A protein surface that mixes lysines and asparagines with a few hydrophobic side chains poses two problems: covering the greasy parts, and compensating polar groups for the water they lose. The surface here belonged to 2-C-methyl-D-erythritol 4-phosphate cytidylyltransferase (IspD) from Wigglesworthia glossinidia brevipalpis, and the binder was an antibody Fv. All structures and outcomes were computed rather than measured, so real binding may differ.

Target sequence: MINHPEIIVIFPAAGIGKRMGYKYPKQYIKIKNKTILEHSISLFIDKIYVKKILIAINKKDYWFNKLSILKNKKINIVIGGKSRTESVISALKFVSKVDWVLVHDAVRPCLHKNDLNKLLKVINISPFGAILAAPIYDTVKKSYGNFISHTIKRNKLWRALTPQLFNLKILINCLKIITSKGEIITDESSALEKCGYKLNLVHGRSDNIKITYPEDLNFANFFINNIKE

Starting binder: VH: QVQLVQSGAEVKKPGSSVKVSCKASGGTFSDYAMHWVRQAPGQGLEWIGWIIPIFGTAEYNQKFKDKATITADESTNTAYMELSSLRSEDTAVYYCAREGYESSGYLFDYWGQGTLVTVSS VL: DIQMTQSPSTLSASVGDRVTITCSASSSISDMHWYQQKPGKAPKLLIYAASSLESGVPARFSGSGSGTEFTLTISSLQPDDFATYYCQQYNSYPYTFGQGTKVEVK

In silico complex, binder last:
């Protein structure tokens, strides 16, 4: 019998959300009297296999200390860096005694429990990790300047979502390598890809949206209602 | 609301085995721990072990590691506990209990009705 | 293993009495709960995290304590309160219960 895994969840939350047009970070915008950040955390807080939740915040964050979720024993704050990668690395310094980590966007408040469960089952079949992803349904165009270069065949193309699941030691090593080369990445899975590791794709729901633009707030409000039903 | 419905009472001979079921409804099954607890006649409560269905692995009290086998079937939302090599001292009511979470702590907030297993020679 | 020791094992009381049950842990714990069990029924959660009242539990029940010593109090015993009470630690494996305290009619 294999013991159940213990997992640490990392939320990079040091960004300021310039694309939303607000004076304060978008993760603190409220939907249904909870911040987007609190909605994004809520699915993980009550899971026995979640040992700790690390939230990487901006060093000048004036909003986090006002959240009631701070009183929860699983919640730990770290000071993030200038980039997503630096924030995740900062959090990883406080990770020990687990084999697996999840990295989840602070502004994906619409994650379904079944998607998380499907992702976590990869622990039984992979030594490396996996990401949630959704198929691309729209025609994809490559641009050159303001012109269409060509249509990219969308068969086998996927939108990368979070959470992303990683072997702890492998993630740490890959992030060290990527930062030593000065490379910029948009998600943690690309660090493992560049190091030659084969990650699983787990088919997730398309309504696991990242709140990026003002109109996404209306979609998130609708989708959060459906989760709570 | 979460409900746990267990299989019916069993009468067994020494040396045989029994498999008790616990079907969950009214909430999620796969991502919460399901625990098994026994109570011998006139005695207190004794924790046997648990399973988190999505991982398919069980943890056991050392006392029961060679006696009990805990499994789960996500397709039917049902947890199982099999007891092997039954002896008369295994006569007890066996409960399943679902893990709950309150105020940064874990607890058993939902219990099955219990399954009496009687082992008689 | 963390042992949970309850006192007394049996308590005779009358309606209206103040009832006090103690539970000692063999080492310091932070996750500790109280359950009520009536004959032929499953245990029912009363108090979680030593002192927090579960939803729907009457206010006459209260819990206190920390570290290794914990107390369940029923301020004015009612007929519905004649039952067996268990403390439980959820701090570390194996999760353990006290041996129980039966509260019975005097």
């Amino acid at each position: 019998m294999i013991n159940h895994p213990e997992i640490i969840v990392i939320f990079p939350a040091a960004g300021i959300g310039k694309r939303m047009g607000y004076k304060y970070p978008k993760q603190y915008i409220k939907i249904k009297n909870k911040t987007i950040l609190e909605h994004s955390i809520s699915l993980f807080i009550d899971k026995i296999y979640v040992k700790k939740i690390l939230i990487a915040i901006n060093k000048k964050d004036y909003w986090f200390n006002k959240l009631s979720i701070l009183k929860n024993k699983k919640i730990n704050i770290v000071i993030g860096g200038k980039s997503r990668t630096e924030s995740v690395i900062s959090a990883l310094k406080f990770v020990s005694k687990v084999d697996w980590v999840l990295v989840h966007d602070a502004v994906r408040p619409c994650l379904h429990k079944n998607d998380l469960n499907k992702l976590l089952k990869v622990i039984n079949i992979s030594p490396f990790g996996a990401i949630l992803a959704a198929p691309i349904y729209d025609t994809v165009k490559k641009s050159y300047g303001n012109f269409i270069s060509h249509t990219i065949k969308r068969n086998k193309l996927w939108r990368a979502l979070t959470p992303q699941l990683f072997n702890l030691k492998i993630l740490i090593n890959c992030l060290k390598i990527i930062t030593s080369k000065g490379e910029i990445i948009t998600d943690e899975s690309s660090a493992l890809e560049k190091c030659g590791y084969k990650l699983n794709l787990v088919h997730g729901r398309s309504d696991n949206i990242k709140i990026t633009y003002p109109e996404d707030l209306n979609f998130a409000n609708f989708f959060i209602n459906n989760i709570k039903e | 609301q979460v409900q746990l419905v267990q299989s019916g009472a069993e009468v067994k001979k020494p040396g045989s085995s029994v498999k008790v079921s616990c079907k969950a409804s009214g909430g999620t099954f796969s991502d919460y721990a399901m625990h098994w607890v026994r109570q011998a006649p006139g005695q207190g409560l004794e924790w046997i072990g648990w399973i988190i269905p999505i991982f398919g692995t069980a943890e056991y009290n050392q006392k029961f590691k060679d006696k009990a086998t805990i499994t789960a079937d996500e397709s039917t939302n049902t947890a199982y506990m099999e007891l092997s090599s039954l002896r008369s001292e295994d006569t007890a009511v066996y409960y399943c209990a679902r893990e709950g979470y309150e105020s940064s702590g874990y607890l058993f907030d939902y219990w099955g009705q219990g399954t009496l297993v009687t082992v008689s020679s | 293993d963390i042992q949970m020791t309850q006192s007394p094992s049996t308590l005779s009381a009358s309606v209206g009495d103040r009832v006090t049950i103690t539970c000692s842990a063999s080492s310091s714990i932070s996750d500790m709960h109280w359950y009520q069990q009536k004959p032929g029924k499953a245990p029912k959660l009363l108090i979680y995290a030593a002192s927090s009242l579960e939803s729907g539990v009457p206010a006459r029940f209260s819990g206190s304590g920390s570290g290794t010593e914990f107390t369940l109090t029923i301020s004015s015993l009612q007929p519905d309160d004649f039952a067996t009470y268990y403390c439980q630690q959820y701090n570390s494996y194996p999760y353990t219960f006290g041996q129980g305290t039966k509260v019975e009619v005097k």

Numbering runs sequentially along each chain, with binder residues marked heavy or light. Initially, heavy CDR2 covered target His4, Pro5, Ile48, Tyr49 and Leu120, while heavy Asp31 and Glu74 paired with target lysines. Each step was made from the reference, the best design so far, and compared with it.

The first step combined heavy Trp50→Tyr, heavy Ser104→Glu and light Asn91→Tyr, and the predicted binding was probably looser than the reference's. Heavy Tyr50 hydrogen-bonded to target His4 but lost the larger ring's contact with Ile48. Heavy Glu104 formed a salt bridge with target Lys73, where serine had simply rested. Neither residue at light position 91 held a steady contact. No single mutation could be blamed, and none was kept.

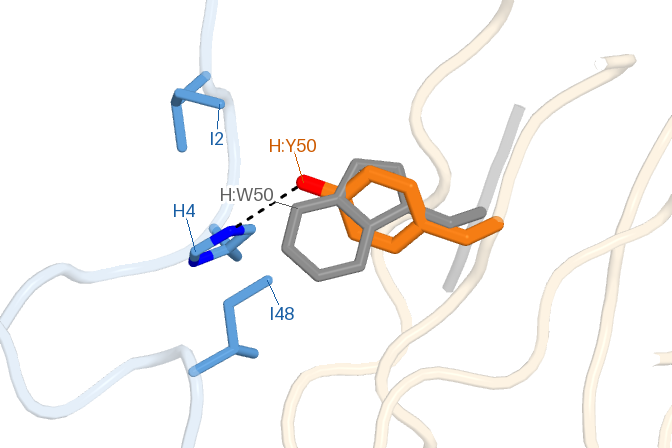
Heavy Trp50→Tyr near target Ile2, His4 and Ile48, with the old side chain gray, the new one orange and target residues blue. Each close-up shows one of several predicted models, with close polar atoms joined by dashes; the discussion ignores those that don't recur across predictions.

Heavy Thr57→Ile with heavy Ser104→Glu was a predicted loss for binding. Isoleucine lay against target Asn3 and His4, which threonine had only grazed. The glutamate hydrogen-bonded to the target Asn72 backbone, replacing serine's contact with Lys73, while heavy Tyr106 lost its bond to the target Lys47 backbone. The new contacts apparently did not repay those lost, and the reference stood.

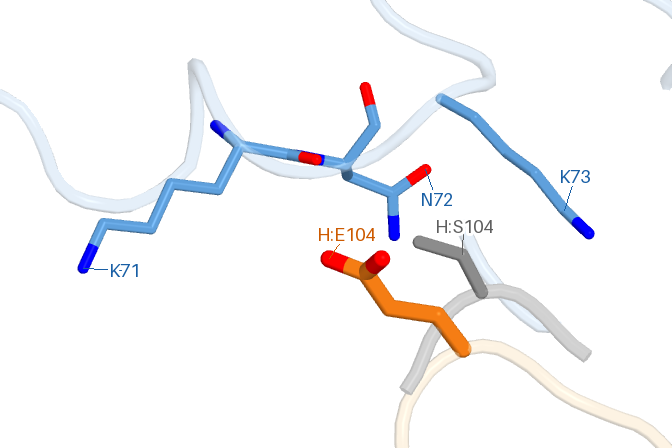
Heavy Ser104→Glu beside target Lys71, Asn72 and Lys73.

Heavy Ile54→Leu and Thr57→Ile, compared with the reference, produced about equivalent modelled binding. Leucine touched the same target residues as its isomer: Tyr49, Asn117, Leu120 and Lys121. Heavy Ile57 spread across target Ile2, Asn3 and His4, but extra hydrocarbon may have offered little against this partly polar stretch. The pair was not retained.

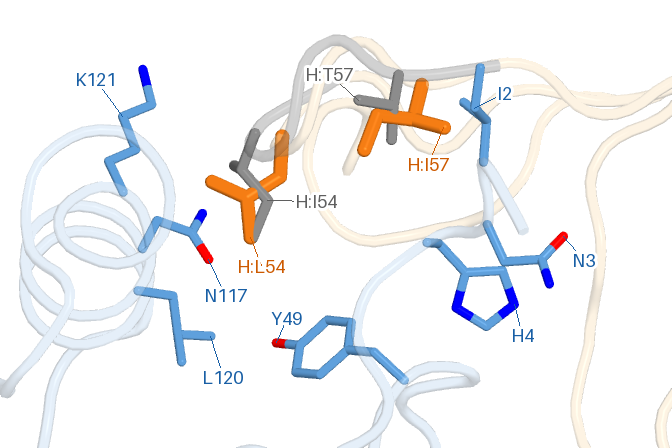
Heavy Ile54→Leu and Thr57→Ile with target Ile2, Asn3, His4, Tyr49, Asn117, Leu120 and Lys121.

Computed against the reference, heavy Ser104→Gln was negative for binding. Where serine had leaned on target Lys73, glutamine bonded to it through its own backbone and also reached the target Lys71 backbone. Elsewhere, heavy Asp31 and Ile54 both lost contact with target Asn117. The longer side chain may have shifted how the antibody sat, so that local hydrogen bonds came at a distant cost. Serine stayed.

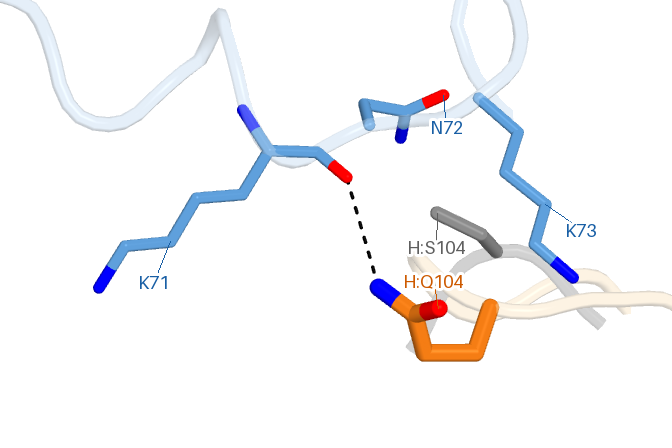
Heavy Ser104→Gln near target Lys71, Asn72 and Lys73.

With heavy Trp50→Tyr and Ile54→Leu, the binder was predicted to be tighter than the reference. Tyrosine kept target His4 and gave up Ile48, while leucine retained isoleucine's partners. Heavy Tyr101 gained target Lys74, but heavy Tyr32 lost its hold on target Asp46. These contacts did not explain the improvement, and neither mutation was tested alone. Both entered the new reference.

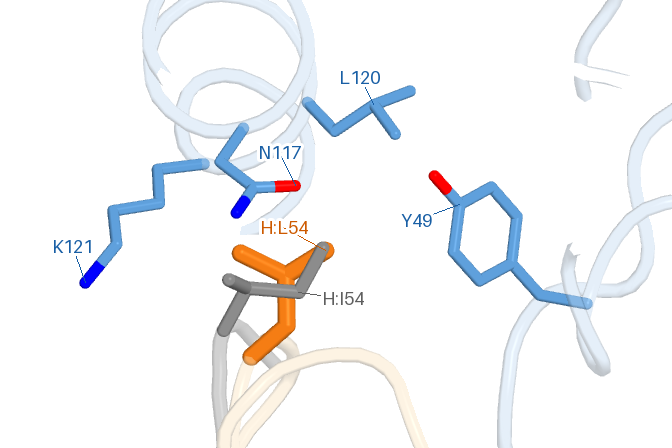
Heavy Ile54→Leu among target Tyr49, Asn117, Leu120 and Lys121.

The combination of heavy Ser30→Asn, Leu54→Ile and Ser104→Glu was a modelled loss for binding. Heavy position 30 went from no steady contact to brushing target Tyr49 and Asn117, and isoleucine kept leucine's neighbours. Heavy position 104 exchanged a backbone hydrogen bond to target Lys73 for a salt bridge. Charges must shed water to pair, which may have limited the benefit. All three mutations were dropped.

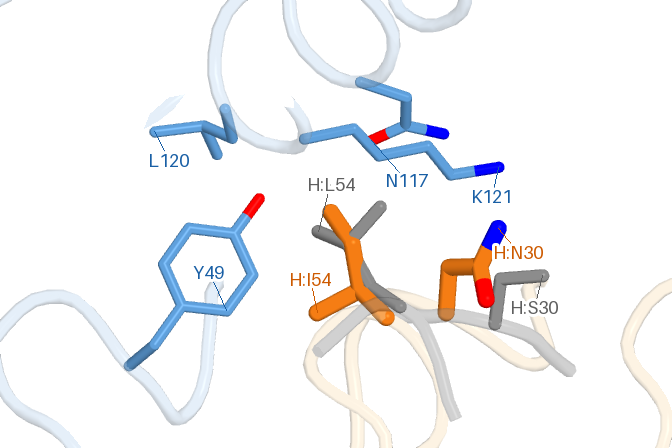
Heavy Leu54→Ile and Ser30→Asn with target Tyr49, Asn117, Leu120 and Lys121.

Heavy Leu54→Ile, Ser103→Phe and Ser104→Glu produced far looser predicted binding than the reference. Previously, the leucine had sat against target Tyr49 and Leu120, and the serines beside the target loop carrying Asn72 and Lys73. The variant could not be placed reliably, so its contacts offered no explanation, though two larger side chains might have crowded that loop. It was discarded.

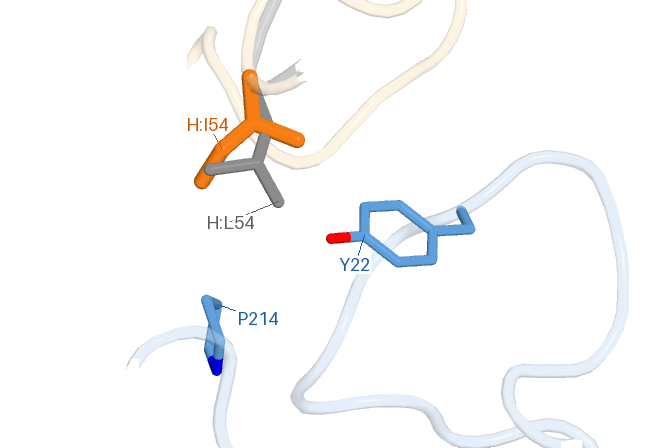
Heavy Leu54→Ile, with the old binder laid onto the new pose and target Tyr22 and Pro214 drawn.

Heavy Phe55→Asn, computed against the reference, came out strongly negative for binding. Phenylalanine had covered target Pro5, Tyr49 and Leu120, its backbone bonding to Asn124. With asparagine, no dependable binding arrangement emerged. This single mutation suggested that the ring was a hydrophobic anchor which a small polar amide could not replace. Phenylalanine stayed.

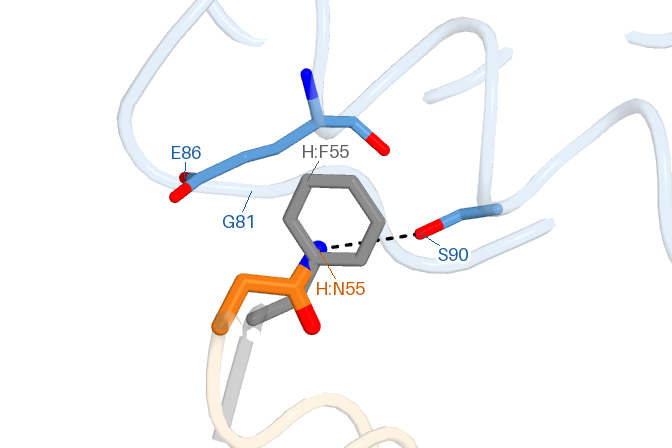
Heavy Phe55→Asn, with the old binder overlaid on the new pose and target Gly81, Glu86 and Ser90 drawn.

With heavy Gly105→Glu, the binder was expected to be on par with the reference. Glycine had made no lasting contact, whereas glutamate formed a salt bridge with target Lys73. The attraction may have been offset by the cost of dehydrating and ordering two flexible side chains. The reference was unchanged.

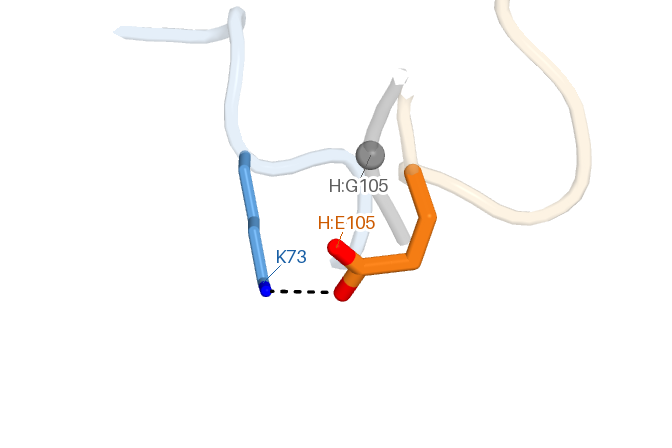
Heavy Gly105→Glu beside target Lys73.

Together, heavy Leu54→Ile, Ser104→Glu and Gly105→Asp were a large predicted loss for binding. The leucine's packing around target Tyr49 and the serine's backbone bond to target Lys73 gave way to a complex too uncertain to interpret. Adjacent acids, one replacing a flexible glycine, might have distorted heavy CDR3, but the step isolated no cause. Nothing was carried forward.

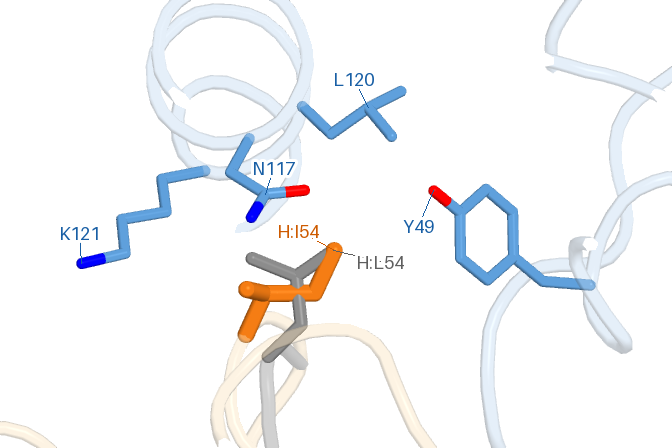
Heavy Leu54→Ile near target Tyr49, Asn117, Leu120 and Lys121.

Heavy Glu99→Gln produced tighter modelled binding than the reference. Glutamine preserved the contact with target Ile48 and added a hydrogen bond to the target Asp46 backbone. Heavy Tyr32 also recovered its bond and packing with that aspartate. An amide can donate a hydrogen bond where a carboxylate cannot, and removing a negative charge near an acid plausibly eased repulsion. This variant became the reference.

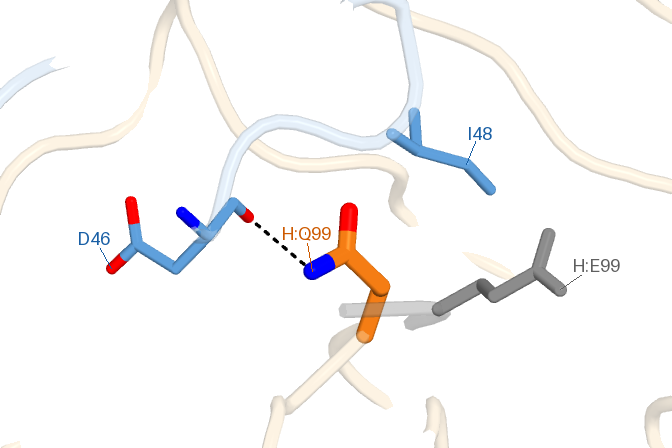
Heavy Glu99→Gln with target Asp46 and Ile48.

Computed against the reference, heavy Thr57→Ile, Ser103→Gly and Gly105→Glu were roughly flat for binding. Isoleucine added target Asn3 to threonine's contact with His4, heavy position 103 remained without a steady partner, and the glutamate made a new salt bridge to target Lys73. However, heavy Gln99 lost its bond to target Asp46, so gains and losses may have cancelled. The set was not kept.

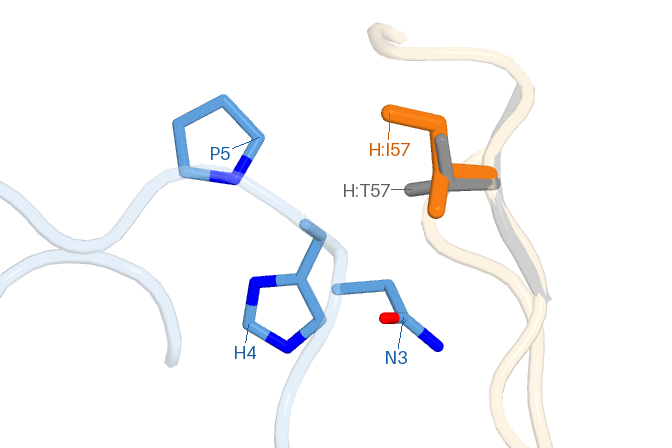
Heavy Thr57→Ile beside target Asn3, His4 and Pro5.

With heavy Ala58→Ser, the binder was predicted to be slightly tighter than the reference. Alanine had only skimmed target Asn3, whereas serine hydrogen-bonded to it, although heavy Thr28 lost a bond to target Lys113. The new bond used serine's backbone, suggesting a small adjustment of the loop more than a direct role for the hydroxyl. The mutation joined the reference.

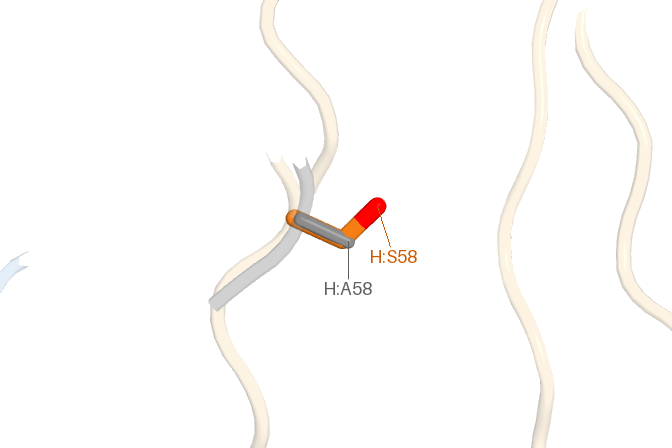
Heavy Ala58→Ser, with no target residue close enough to be drawn.

Heavy Leu54→Tyr was a large computed loss for binding. Leucine had fitted among target Tyr49, Asn117, Leu120 and Lys121, but the tyrosine variant found no trustworthy placement. A site that accommodated either leucine or isoleucine probably lacked room for a long, rigid phenol. Leucine stayed.

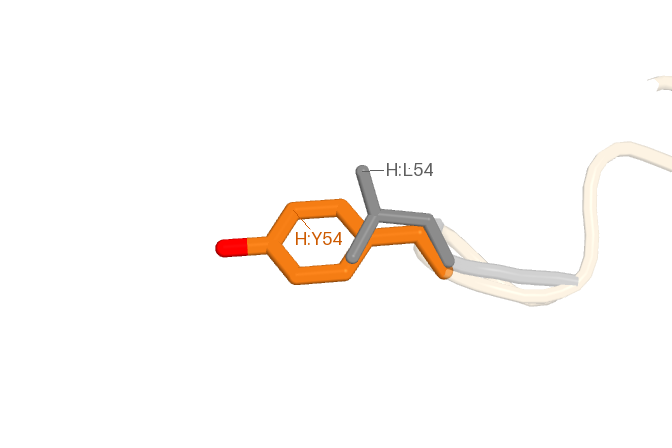
Heavy Leu54→Tyr, with the old binder laid onto the new pose and no target residue close enough to be drawn.

The best design carried heavy Trp50→Tyr, Ile54→Leu, Ala58→Ser and Glu99→Gln, and its predicted binding was far better than the starting binder's.

Final binder: VH: QVQLVQSGAEVKKPGSSVKVSCKASGGTFSDYAMHWVRQAPGQGLEWIGYIIPLFGTSEYNQKFKDKATITADESTNTAYMELSSLRSEDTAVYYCARQGYESSGYLFDYWGQGTLVTVSS VL: DIQMTQSPSTLSASVGDRVTITCSASSSISDMHWYQQKPGKAPKLLIYAASSLESGVPARFSGSGSGTEFTLTISSLQPDDFATYYCQQYNSYPYTFGQGTKVEVK

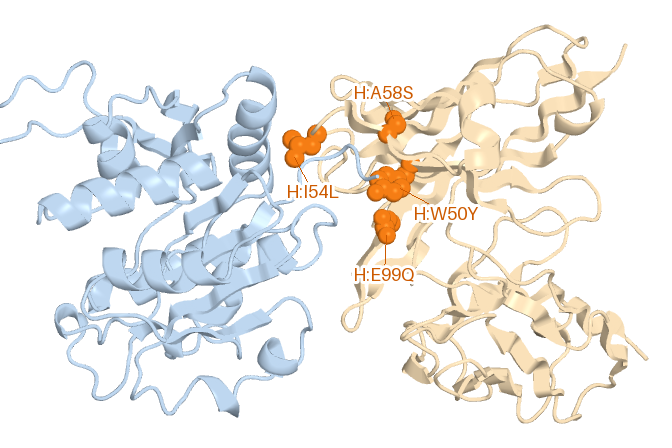
The whole final complex, with the target pale blue, the binder pale orange and side chains that differ from the start as orange spheres.

The predictions favored an interface carried by the heavy chain, with an aliphatic Leu54 and an aromatic Phe55 over target Tyr49 and Leu120. Beside them, heavy Tyr50 and Ile52 covered target His4 and Ile48, though the gain from heavy Tyr50 and Leu54 was seen only as a pair. Near target Asp46, a neutral amide at heavy position 99 was preferred to an acid, and serine at heavy position 58 helped slightly near target Asn3. Heavy Tyr32, Tyr101 and Tyr106 supplied hydrogen bonds, and heavy Asp31 and Glu74 paired with target Lys47 and Lys121, but these were never varied.

The predictions disfavored a bulky ring at heavy position 54, a small polar residue at 55 and longer side chains at 104, where glutamine lost alone and glutamate appeared only in variants that fell behind or probably did. Variants with isoleucine at heavy position 57, or an added salt bridge to target Lys73, showed no expected advantage.